Engineer: The target is a DUF3572 family protein from Alphaproteobacteria, possibly a single domain of it, and the binder is a nanobody.

Target sequence: MRHEDAHVLAIRTLGWMASQEGLLDGFLSVSGASAEDLRTQADDPDFLTGVLDYLLMEDRWVLECAAELGVQPETIMGARTVLGRGDLRHWT

Starting nanobody: QLQLVESGGGLVQAGGSLRLSCTASGSVKRMGWFRQGPGKEREFVAVIDWYDGDTYYVDSVKGRFTISRDNAKNTLYLQMNSLKSEDTAVYYCAAKALHDYRTKYWGKGTRVTVSS

A model of the two together, with the target as the first chain:
């Protein structure tokens, strides 16, 4: 999986969460993110890995999201891995 | 609020080895080590992704230091081999909590002194 594909999938995952009752609010609450961050932080690896890490807490959410997006659950896990590599190098 | 507790610091002769530990009180997405030598600024040492175990090191420690994790104990390790006097520093554990993507949490530090 290329970094660009992982980035797009993370954004699609966020879009799916926004369509679910309470999921987006739950993410904003635990992450400290604001509604403005949803629009402005899409290029921040810490933000995008935060989105995927929240989803990955619940197998049911991962399965439902994967089905809606037309991907395998493992593809969502793979996107988390790819985005995390860039995040490590920015760890300062 | 995430708490980090380091241990394992001490006095060691040059060429020796030491293992640092850091236990986190809650779920983390990433943990790492920084150090601050006498009269120097705090510098990055190593980091590990808690999800997949991928690692990244500062060039000066590559091949000598190994960062690792134990998920069952929620504990970070730093194995330091072939220690040099330049490695003398206070070593700080750092983490990002699983949900709080903006905040970096810090431990109190553990002192490592490398003597010749």

What is the site like?

Analyst: It is mostly helical, mixing aspartates, arginines and hydrophobic side chains. All structures and binding outcomes here are computer predictions, not measurements. Numbering runs sequentially along each chain, not by an antibody scheme, and residues are the nanobody's unless I call them the target's.

Engineer: With the starting design as the reference, what's the binding verdict on V47W+D49Y?

Analyst: Unfavorable: much weaker predicted binding. V47 rests against target L88 and W91, while D49 forms a salt bridge with target R80. The variant has no reliable pose. Added bulk or lost charge could be responsible.

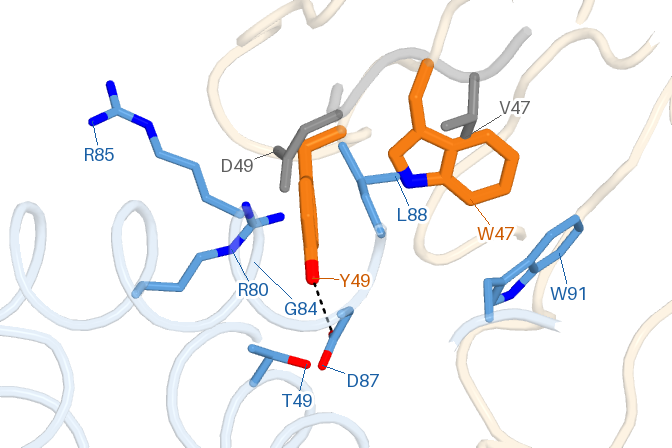
V47W+D49Y near target R80, L88 and W91, with old side chains gray, new ones orange and target residues blue. These views use one predicted model apiece and draw its polar contacts as dashes; the description keeps to bonds found in a majority of the models.

Engineer: Is binding worse or better with D100S+Y101F?

Analyst: Worse, as modelled. D100 only grazes the target, whereas Y101 lies against target A33, D46 and F47. The variant's placement is uncertain, so neither swap can be singled out.

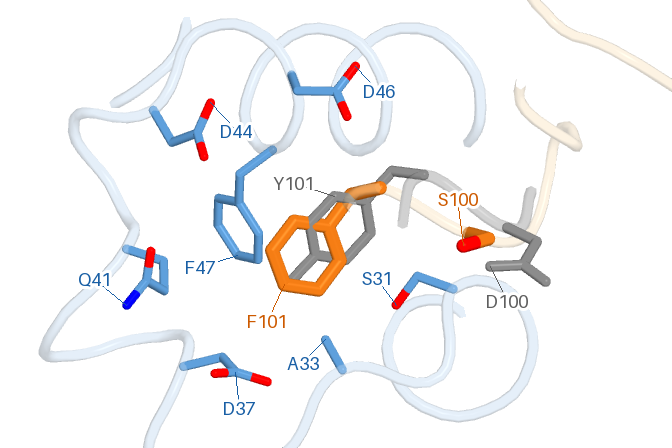
D100S+Y101F near target S31, A33, D46 and F47.

Engineer: Would R30H+H99K bind better or worse than the reference?

Analyst: Worse, by prediction. R30 pairs with target D46 and D87, and H99 touches target V30 and M57. Lysine may suit that nonpolar patch poorly, but no dependable structure shows it.

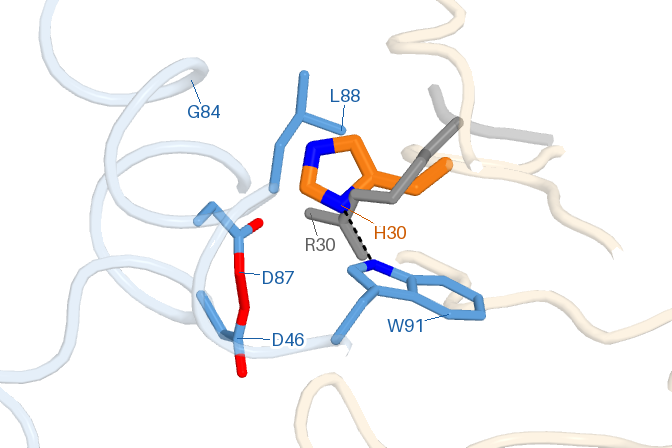
R30H near target D46, D87 and W91.

Engineer: What's the verdict on Y51H+L98H?

Analyst: Unfavorable: weaker computed binding. Y51 leans on target L56 and R80, and L98 on target D53. The new contacts are unresolved, though polar histidines may pack less well.

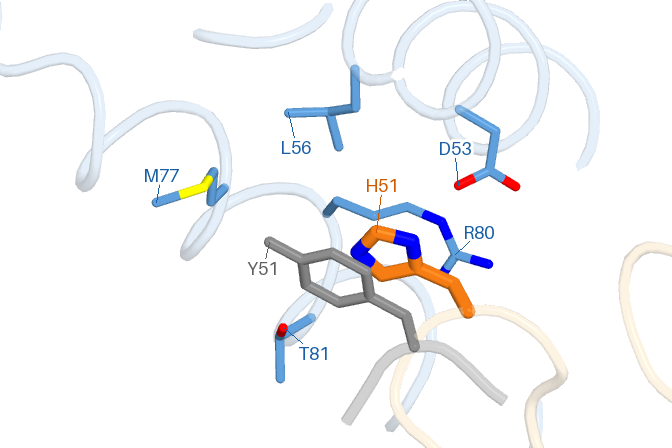
Y51H near target L56, M77 and R80.

Engineer: Is binding worse or better with I48V+Y101N?

Analyst: Predicted to be worse. I48 just brushes target L88, while asparagine removes the ring lying against target A33 and F47. That may be the greater loss, but the variant finds no convincing placement.

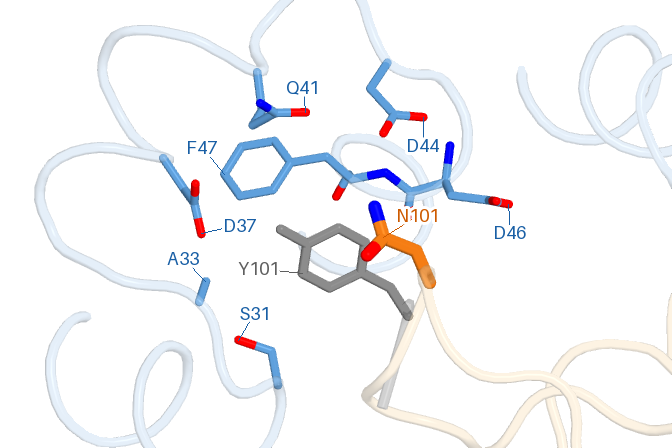
Y101N overlaid on the reference pose, near target A33, D46 and F47.

Engineer: How would D54W+Y101T compare with the reference?

Analyst: It is expected to bind worse. It gives up both that ring and the salt bridge from D54 to target R85. Without a trustworthy pose, the cause stays open.

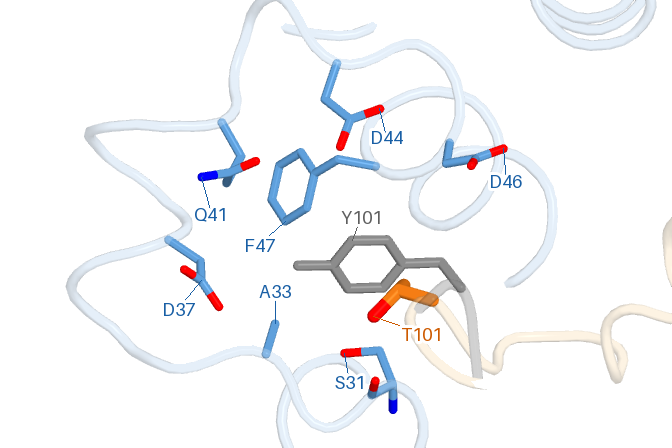
Y101T overlaid on the reference pose, near target A33, D37 and F47.

Engineer: What's the verdict on Y51F+H99F?

Analyst: Favorable: stronger predicted binding, making this the reference. F51 keeps the contacts with target L56 and R80. F99 retains target V30 and M57 and adds target S31, D53 and Y54. A nonpolar ring filling that patch plausibly explains the gain, although the swaps come together.

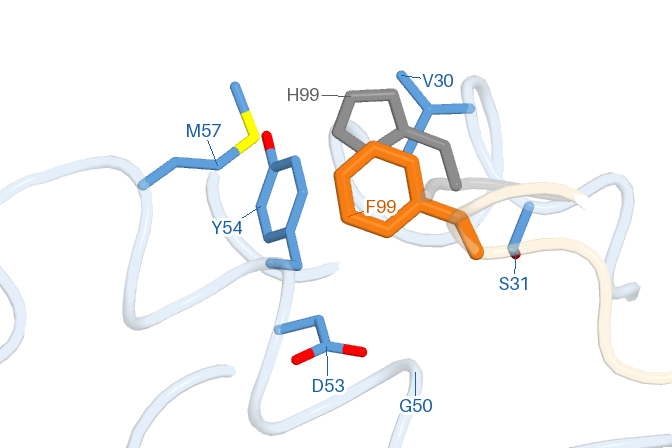
H99F near target V30, Y54 and M57.

Engineer: Is binding worse or better with R30I+V47Y?

Analyst: Far worse, as computed. R30's salt bridges go, and a large ring replaces the valine against target L88 and W91. No clear pose emerges, but both aromatic swaps at 47 appear in steep losses, suggesting crowding.

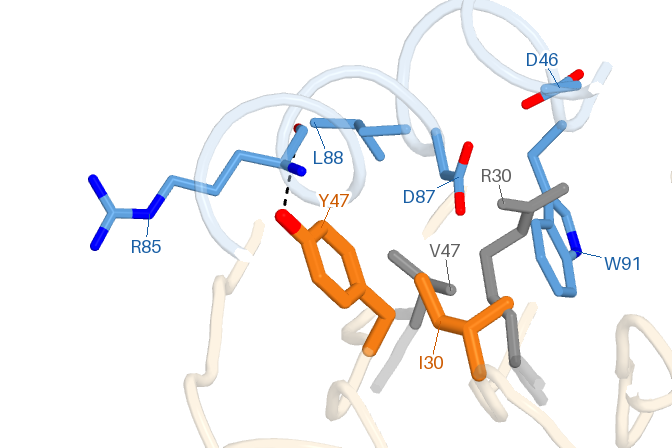
R30I+V47Y near target D87, L88 and W91.

Engineer: Would K29H+D49I bind better or worse than the reference?

Analyst: Much worse, by prediction. K29 hydrogen-bonds to target T49 and the backbone of target D46, and D49 pairs with target R80. Histidine has less reach and isoleucine no charge, so both anchors may fail. The new arrangement is uncertain.

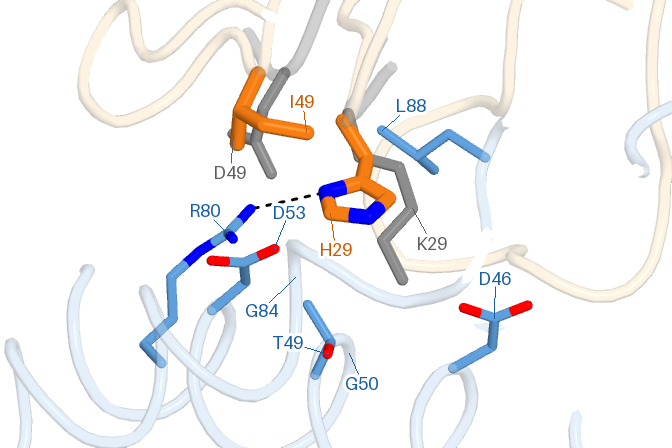
K29H+D49I near target D46, T49 and R80.

Engineer: What's the verdict on D54S+Y101F?

Analyst: Favorable: stronger modelled binding, so both swaps join the reference. S54 hydrogen-bonds to target R85, while D52 takes over the salt bridge. F101 loses a hydrogen bond to target D37 but keeps the ring's packing. Since Y101F also appears in a weaker variant, the rearrangement around target R85 may be what helps.

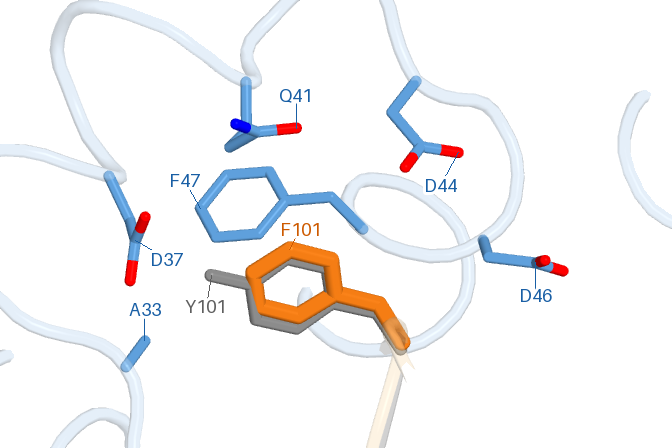
Y101F near target A33, D37, Q41 and F47.

Engineer: Is binding worse or better with K29Q+F99H?

Analyst: Far worse in the prediction, with no settled pose. Histidine probably surrenders F99's broader packing, and glutamine removes the positive charge beside target D46.

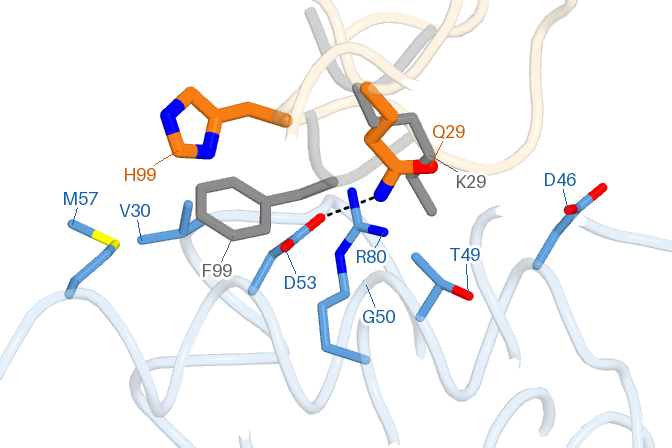
K29Q+F99H near target V30, D46, T49 and M57.

Engineer: How would K29L+D52Q compare with the reference?

Analyst: Its expected binding is far worse. Leucine cannot make K29's side-chain hydrogen bonds, and glutamine cannot form D52's salt bridge to target R85. Either could matter, and the variant cannot be placed reliably.

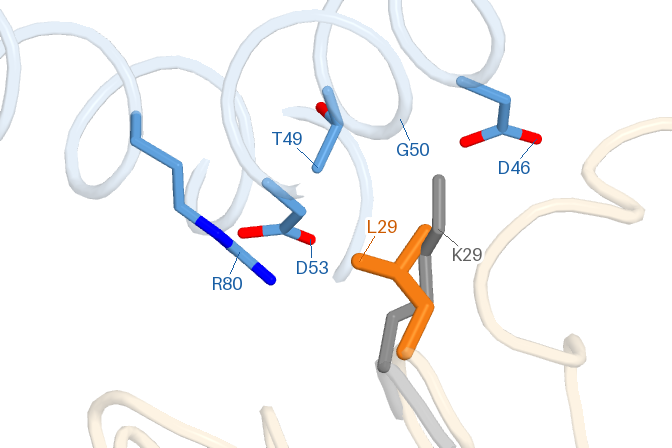
K29L near target D46, T49 and D53.

Engineer: What's the verdict on F99T+K104I?

Analyst: Unfavorable: much weaker predicted binding. T99 reaches only target V30 and S31, losing target D53, Y54 and M57. I104 trades lysine's packing and hydrogen bond at target W91 for contact with target T92, which F44 loses. Threonine looks too small, though both swaps may contribute.

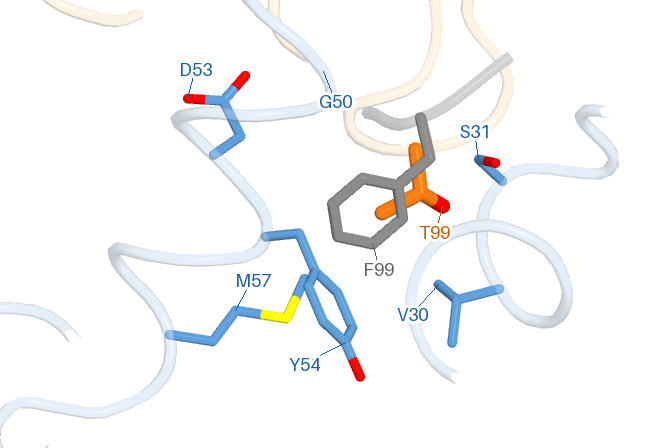
F99T near target V30, S31, Y54 and M57.

Engineer: Is binding worse or better with F99Y+K104G?

Analyst: Far worse, as modelled. Y99 keeps most ring contacts, exchanging target M57 for target G50, while G104 hardly reaches target W91. Elsewhere, R30 loses its bridge to target D87, and D49 its packing against target L88. The added hydroxyl, the missing lysine or both may be costly.

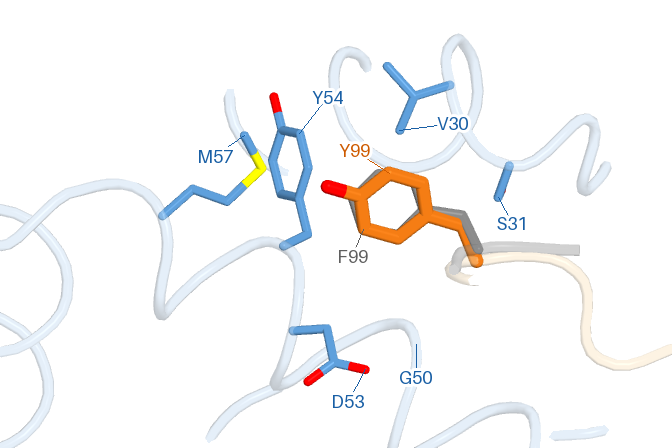
F99Y near target G50, Y54 and M57.

Engineer: Would R30A+D100G bind better or worse than the reference?

Analyst: Far better, by prediction, and it becomes the reference. A30 touches only target W91, yet arginine's former partners find new ones: K29 now bridges to target D46, and K96 to target D87. Position 100 still makes little contact. Removing arginine may relieve crowding among positive charges, and glycine may relax the loop, but neither effect is isolated.

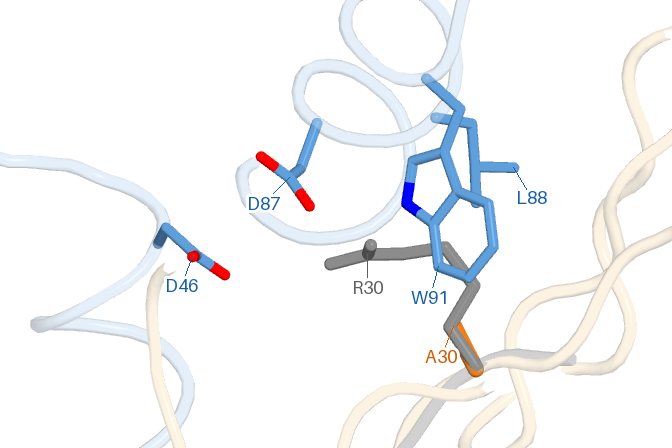
R30A near target D46, D87 and W91.

Engineer: What's the verdict on T103I+K104R?

Analyst: Indifferent: no real change in predicted binding, so the reference stays. Position 103 has no lasting target contact either way. R104 lies against target W91 as lysine does, adding a hydrogen bond to its backbone without evident benefit.

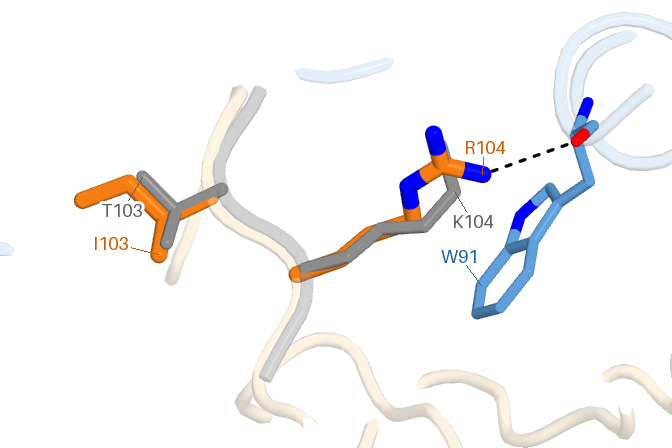
T103I+K104R with target W91.

Engineer: Is binding worse or better with V47A+F51W?

Analyst: Worse, as computed. W51 keeps target L56, M77 and R80 and adds a hydrogen bond to target T81. However, A47 loses target L88, and Y56 loses target T92. The lost packing may outweigh the new bond.

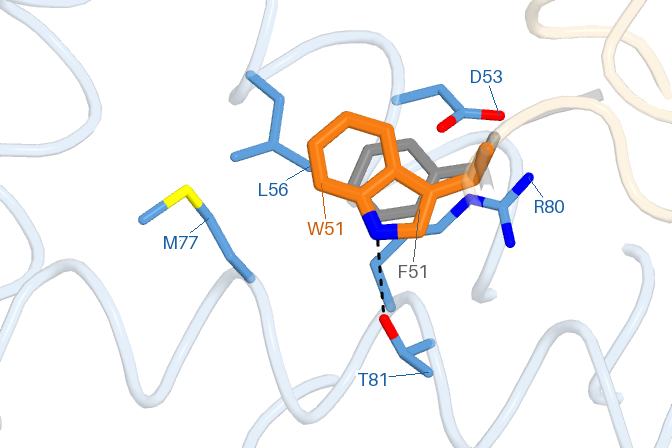
F51W near target L56, M77, R80 and T81.

Engineer: Which design comes out best overall?

Analyst: The one carrying R30A+Y51F+D54S+H99F+D100G+Y101F. Its predicted binding is far better than the starting design's, and its interface is confidently modelled.

Final sequence: QLQLVESGGGLVQAGGSLRLSCTASGSVKAMGWFRQGPGKEREFVAVIDWFDGSTYYVDSVKGRFTISRDNAKNTLYLQMNSLKSEDTAVYYCAAKALFGFRTKYWGKGTRVTVSS

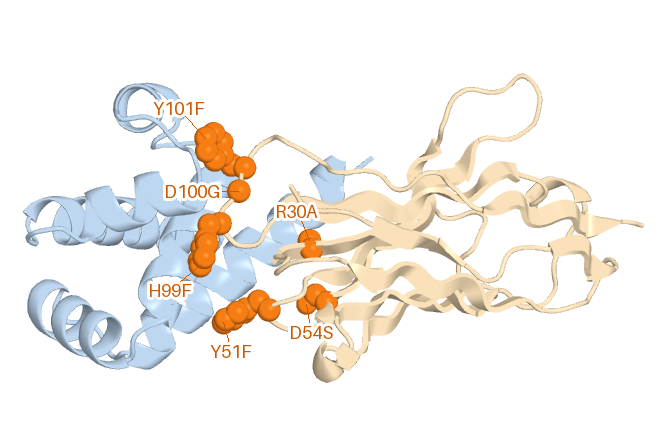
The final complex, with the target pale blue, the nanobody pale orange and side chains that differ from the start as orange spheres.

Engineer: What does this target want from a binder?

Analyst: The predictions favor three nonpolar rings: F99 against target V30, Y54 and M57, F101 against target A33 and F47, and F51 against target L56 and M77. Around target W91 they favor compact A30 and V47, aromatic F34 and F44, and lysine or arginine at 104.

They also favor matched charges: K29 and K96 at target D46, K96 at target D87, R102 at target D37, D49 at target R80, and D52, supported by S54, at target R85. Glycine suffices at 100.

Variants that replace K29 or D49, resize V47, or remove the ring at 99 or 101 all have weaker predicted binding. Those are the swaps to avoid, bearing in mind that each comes paired with another.